Editing a nanobody against flavodoxin

The target was a Terrabacteria group flavodoxin, a small electron-carrying protein, with this sequence: MKTVLVVYWSMSGNTELMAKKISEGADADLFTIDEISPEEALKYDKIAFGCPSMGDEFEEGEEFYQWYQNLEYQLDGKKIAIFGSYGWGSGEWMEDWEERLEEAGYDLFEEALMVNEAPGPQEEEDCFNFGKRFKDY

The starting binder was a nanobody of 118 residues: ELQLVESGGGLVQAGGSLTVSCAASGFAIRFFVMGWSRQAPGKERELVAYIRSKGHTTYEDTVKGRFTISRDNAKNTLYLQMNSLKPEDTAMYYCARRELFSIRWSYWGQGTQVTVSG

Co-folded model of the target and the binder:
């Protein structure tokens, strides 16, 4: 079991690419929410969570929310990073998530890492470096 | 059980003031982006103001300077103070919470009617 967990949900694959690059940089264990339970995820001291913003026509984060909702109450003592891609808006879902974690007093690593639509080469490098820094946090 | 209950609507003359309230239960409003929307007859619901969990506020252009969104986290209550009311402000007013992991808003209340005569 590695020291960093990267756990994510992705529909279009954009957040999945981010998660893979972050995991490479952090030398992390990498799972989707279907592959790891919240209870098993809570065994890690460093957790990076990935969830995209979906459109009005999709179940926006419903699968991630069902997996995540009770876990959020149990993040005391954890080091947390959050990331995701979006197609619409200006990243409001990630700002909301970040602010909620800060209001709860959790140890949030840096600012949330956001990418508009598909990551290009620069965004892939940013994700790799974000993971590398999170490992050392 | 999540609930949002709007109140405080009524009939007001143009130029007047009114404050509407939204009592929330089942969750703590301080952790969420909360907002006010309105729907006039025959029109789509439009967001008029919101307040972020850290307290920053944003307003739709047509109400900026006249409306003030605020909250009392201890009472779990959201407010909209409306000044310099115009007939165009006549609408059913709803409070809303931003959905988690989404750009969408959830509406659970019946709304409160604001009618501006003139």
């Amino acid at each position: 079991m590695k020291t960093v967990l990267v756990v994510y949900w992705s529909m279009s694959g954009n957040t999945e690419l981010m998660a893979k690059k972050i995991s490479e940089g952090a030398d992390a264990d990498l799972f989707t929410i279907d592959e790891i339970s919240p209870e098993e995820a809570l065994k890690y001291d460093k957790i990076a969570f990935g969830c995209p913003s979906m459109g009005d026509e999709f179940e926006e984060g419903e699968e991630f929310y069902q997996w995540y909702q009770n876990l959020e109450y149990q993040l005391d003592g954890k080091k947390i990073a959050i990331f995701g891609s979006y197609g619409w808006g200006s990243g409001e879902w990630m700002e909301d998530w970040e602010e909620r974690l800060e209001e709860a007093g959790y140890d949030l690593f840096e600012e949330a890492l956001m990418v508009n639509e598909a990551p290009g080469p620069q965004e892939e490098e940013d994700c790799f470096n974000f993971g590398k820094r999170f490992k050392d946090y | 059980e999540l609930q949002l209950v709007e109140s405080g609507g009524g009939l007001v003359q143009a130029g007047g003031s009114l404050t509407v309230s939204c009592a929330a239960s089942g969750f703590a409003i301080r952790f969420f982006v909360m907002g006010w929307s309105r729907q006039a007859p025959g029109k789509e619901r439009e967001l008029v103001a919101y307040i972020r969990s850290k307290g920053h506020t944003t307003y739709e252009d047509t109400v900026k300077g006249r409306f003030t969104i605020s909250r009392d986290n201890a009472k779990n209550t959201l407010y909209l103070q409306m000044n310099s009311l115009k007939p165009e402000d006549t609408a059913m007013y709803y409070c809303a919470r931003r959905e988690l992991f989404s750009i969408r808003w959830s509406y659970w209340g019946q709304g409160t009617q604001v009618t501006v005569s003139g």

The site centered on a flavodoxin helix running through Glu95, Asp96, Trp97, Glu99, Arg100, Glu102 and Glu103. Beside it lay the aromatic Phe64, Tyr65 and Tyr68, and a loop carrying Gly55 and Asp56. All structures and binding effects described here were predicted by computer, and none was measured in a lab.

Each mutant was made from the best design so far, called the template, and compared with it. The first template was the starting nanobody, which could not be placed reliably on the target. Residues are numbered sequentially along each chain, without an antibody numbering scheme.

The first edit assessed was S102M, in the binder's third binding loop, CDR3, and the mutant was predicted to perform like the template. A small hydroxyl side chain became a long, nonpolar one, but the binding position stayed uncertain. Ser102 was kept.

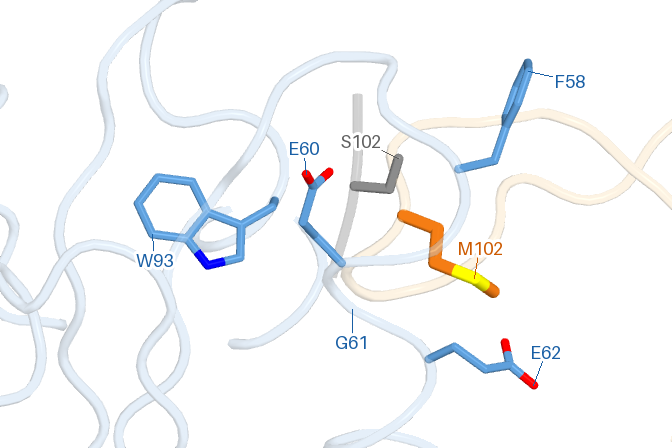
S102M near target Phe58, Glu60, Glu62 and Trp93, with the old side chain in gray, the new one in orange and target residues in blue. Dashes in these pictures mark polar contacts in a single prediction; the description keeps to bonds found in a majority of the models.

When R98E, also in CDR3, was modeled, the complex was destabilized. Neither version had a dependable placement from which to read contacts, though turning a positive charge negative plausibly suited this acidic target poorly.

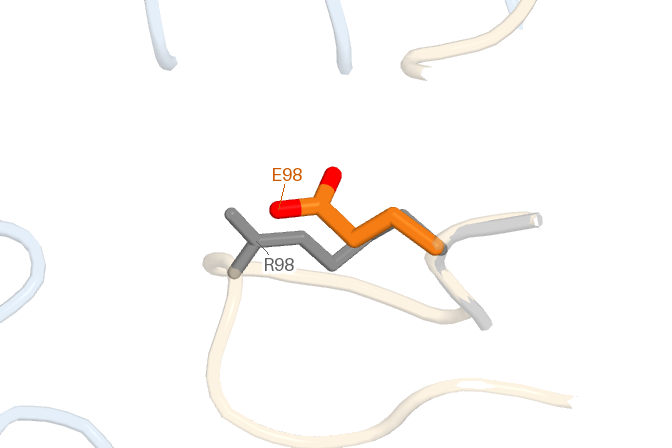
R98E, with the old binder laid onto the new pose and no target residue close enough to draw.

Swapping in R104H, further along CDR3, gave a weaker predicted binder. Histidine is shorter than arginine and mostly neutral, so lost charge may have mattered, but there were no trustworthy contacts to confirm it.

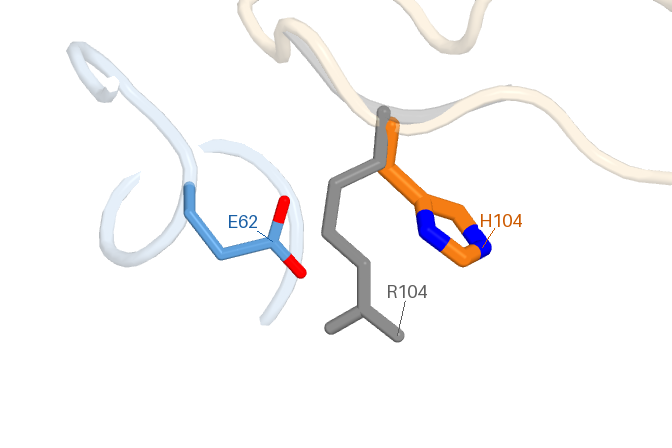
R104H near target Glu62, with the old binder laid onto the new pose.

If R98H were made, the prediction went, binding would probably be compromised. The placement was again unresolved. Since histidine added no negative charge, the result suggested that losing arginine was a cost in itself.

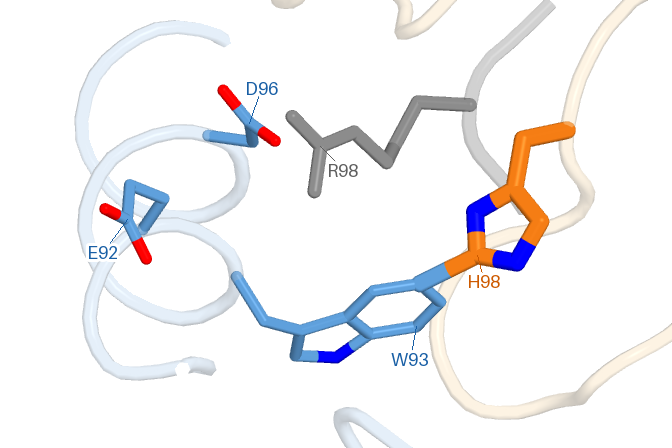
R98H with target Glu92, Trp93 and Asp96.

Assessed next was V33I, in CDR1, and the mutant underperformed the template in the calculation. Isoleucine kept valine's branched shape and added just one carbon. With no settled geometry, contacts could not explain the drop.

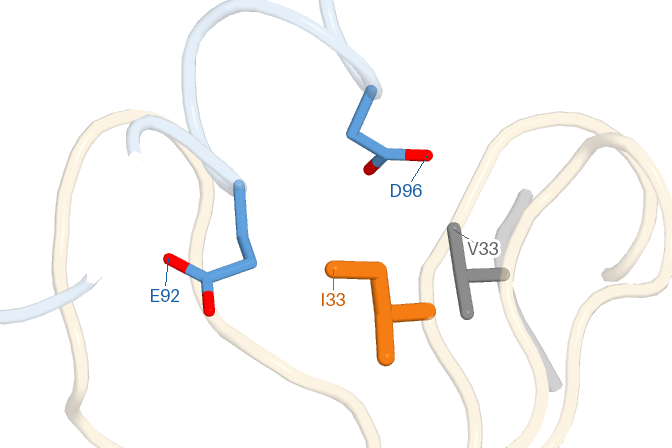
V33I with target Glu92 and Asp96.

When V33Y was modeled at the same position, the complex was destabilized, and its arrangement remained unclear. Both replacements were larger than valine, so room at this spot may have been limited.

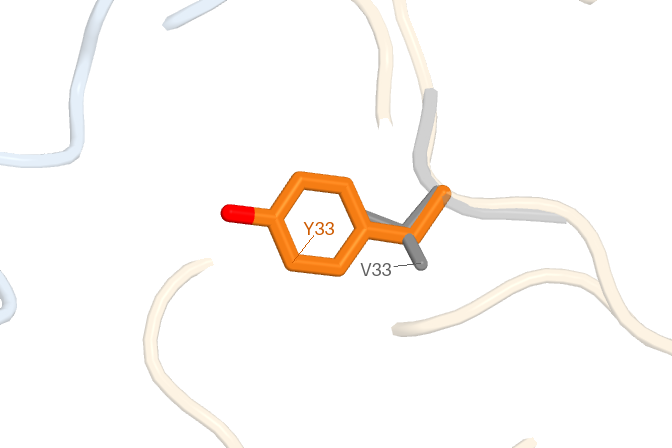
V33Y, with the old binder overlaid on the new pose and no target residue within drawing range.

With R98Q swapped in, the nanobody ended up a weaker predicted binder, still without a clear position on the target. Glutamine can form hydrogen bonds but has neither arginine's charge nor its reach, either of which might have been needed. The starting design remained the template.

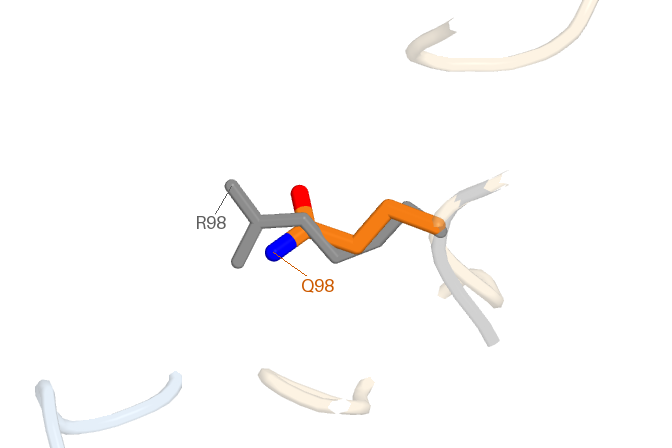
R98Q, with the old binder superimposed on the new pose and no target residue near enough to show.

Making I103S in CDR3 would probably improve binding, according to the model. The nanobody now took up a well-defined position, with its Ser103 just brushing target Gly55 and Asp56. So light a touch hardly explained the gain, and the benefit may have come from removing a bulky, greasy side chain beside a polar loop. This mutant became the template.

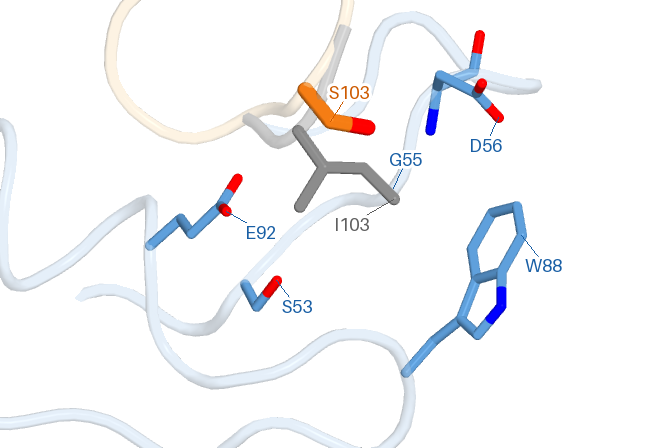
I103S with target Ser53, Gly55, Asp56, Trp88 and Glu92.

On assessment, S53I in the binder's CDR2 was predicted to outperform the template by a wide margin. Serine had only grazed target Glu99, Arg100 and Glu103, whereas isoleucine nestled against them. These residues are charged at their tips, but their stems are hydrocarbon, and a branched nonpolar side chain probably covered that surface well.

The rest of the interface shifted too. The backbone of binder Lys54 gained a hydrogen bond to target Glu99. Meanwhile, the binder lost hydrogen bonds from its Arg30 to the backbone of target Glu103 and from its Phe31 backbone to target Arg100, as well as a salt bridge from its Arg98 to target Glu92. The gains apparently outweighed these losses, and S53I joined I103S in the template.

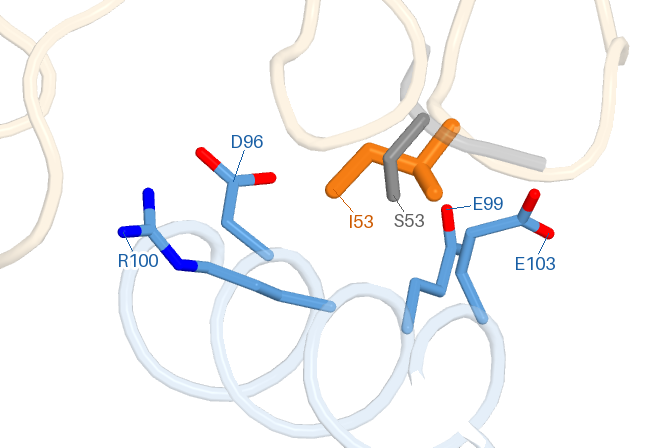
S53I with target Asp96, Glu99, Arg100 and Glu103.

When F32P was modeled in CDR1, the complex was destabilized. The phenylalanine had rested against target Arg100, which proline scarcely reached. Binder Arg30 regained its hydrogen bond to the backbone of target Glu103, and binder Arg104 settled against target Phe58, but this did not compensate. An aromatic ring offers arginine a broad face to lie on, so its removal was a likely cause, although proline may also have strained the loop.

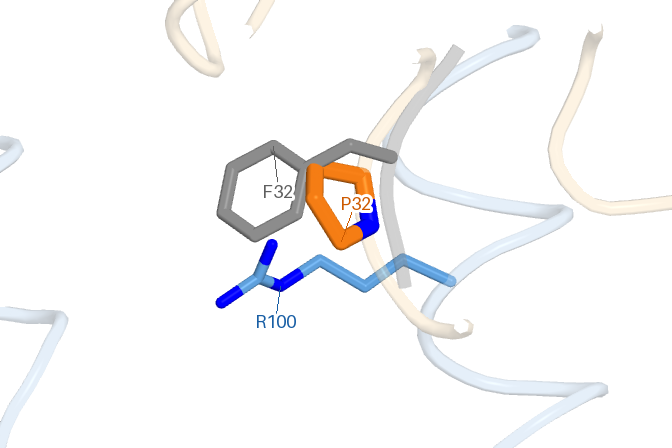
F32P with target Arg100.

Swapping in I53Y left a far weaker predicted binder. The isoleucine's fit against target Glu99, Arg100 and Glu103 gave way to a complex with no reliable arrangement at all. Tyrosine's large, rigid ring was perhaps too much for the space.

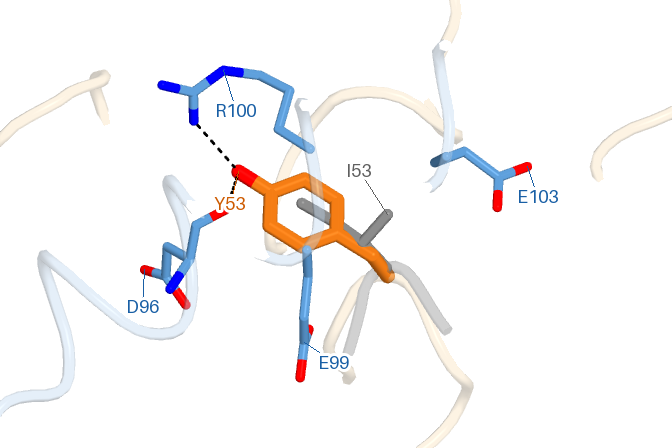
I53Y with target Asp96, Glu99, Arg100 and Glu103.

If R98G were made, binding would be expected to suffer. In the template, binder Arg98 formed a salt bridge with target Asp96. Glycine made no lasting contact, and binder Leu100 also lost its packing against that aspartate. The salt bridge offered a plausible reason why glutamate, histidine and glutamine had fallen short earlier, since none supplied a long, positively charged side chain.

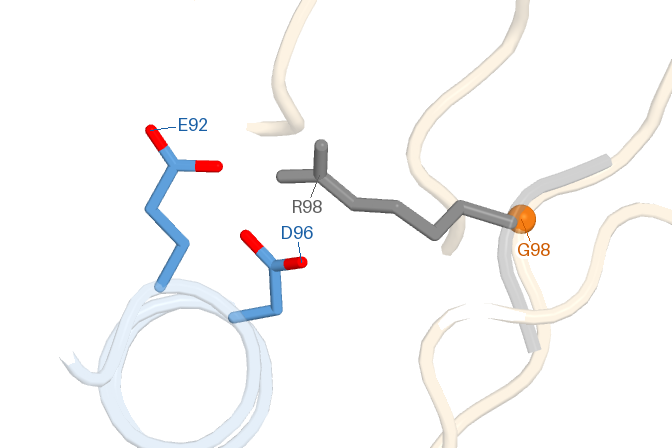
R98G with target Glu92 and Asp96.

I53R was assessed, and the mutant was computed to underperform the template badly. Arginine might have seemed a natural partner for target Glu99 and Glu103, yet the nanobody could no longer be placed with confidence. Repulsion from target Arg100 was possible, but the similar result with tyrosine pointed toward size and shape. Serine seemed too small here, and tyrosine and arginine too large.

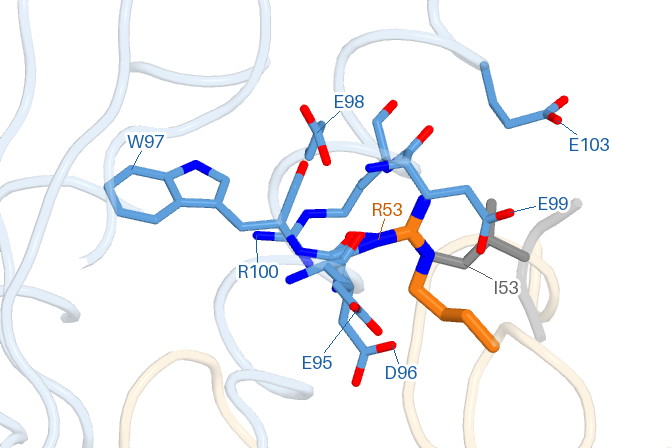
I53R with target residues including Asp96, Glu99, Arg100 and Glu103.

When A28P was modeled in CDR1, the stability of the complex was essentially unaffected. Neither alanine nor proline kept up any contact with the target, which fitted the neutral result. Elsewhere, binder Arg104 traded its packing against target Asp56 for target Phe58. The template kept Ala28.

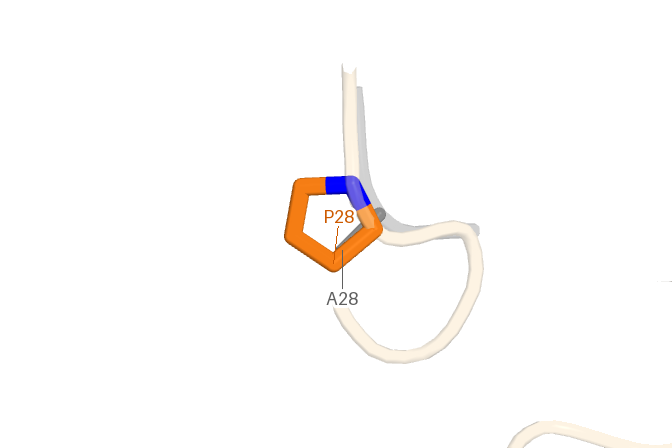
A28P, with no target residue close enough to draw.

Swapping in K54L, in CDR2, produced a stronger predicted binder. Lysine had lain against target Glu99 and Glu102, with a salt bridge to Glu102 and a backbone hydrogen bond to Glu99. Leucine gave up the salt bridge, kept the other contacts and extended the packing to target Glu103. Exposed salt bridges often contribute little because water competes for both partners, so covering more of the helix was plausibly the better trade. The edit was kept.

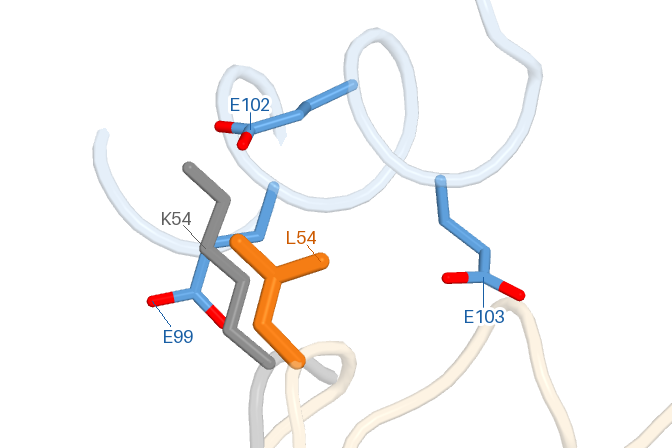
K54L with target Glu99, Glu102 and Glu103.

The best design overall carried S53I, K54L and I103S. It had a confidently modeled interface and was predicted to bind far better than the start. Its sequence was: ELQLVESGGGLVQAGGSLTVSCAASGFAIRFFVMGWSRQAPGKERELVAYIRILGHTTYEDTVKGRFTISRDNAKNTLYLQMNSLKPEDTAMYYCARRELFSSRWSYWGQGTQVTVSG

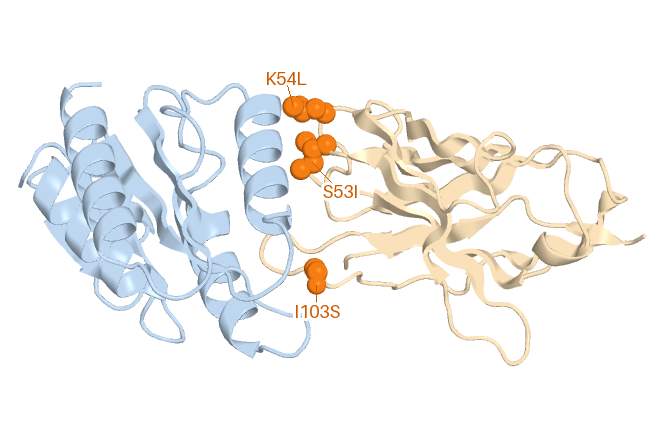
The whole final complex, with the target in pale blue, the binder in pale orange and side chains that differ from the start as orange spheres.

Although this site was acidic, the predictions favored medium-sized nonpolar side chains where CDR2 met the helix. Binder Ile53 and Leu54 together covered target Asp96, Glu99, Arg100, Glu102 and Glu103, while their backbones hydrogen-bonded to Glu99. They also favored an aromatic ring at binder position 32 against target Arg100, an arginine at position 98 to pair with target Asp96, and a small polar residue at position 103 beside the target's loop.

Other parts of the modeled interface were never edited, so their importance could only be inferred from contacts. Binder Arg30 formed a salt bridge with target Glu103, and binder Arg52 paired with target Glu95, Asp96 and Glu99. Binder Phe31 lay against target Arg100, Glu103 and Ala104, while binder Leu100 and Phe101 covered the aromatic patch around target Tyr65 and Trp97.

The binder edits to avoid, by these predictions, were tyrosine or arginine at position 53, proline at 32 and every tested replacement of Arg98. On the starting design, larger residues at 33 and histidine at 104 were also disfavored. Overall, the models preferred a binder that kept its arginines where they reached the target's acidic groups and laid well-fitted nonpolar side chains along the helix.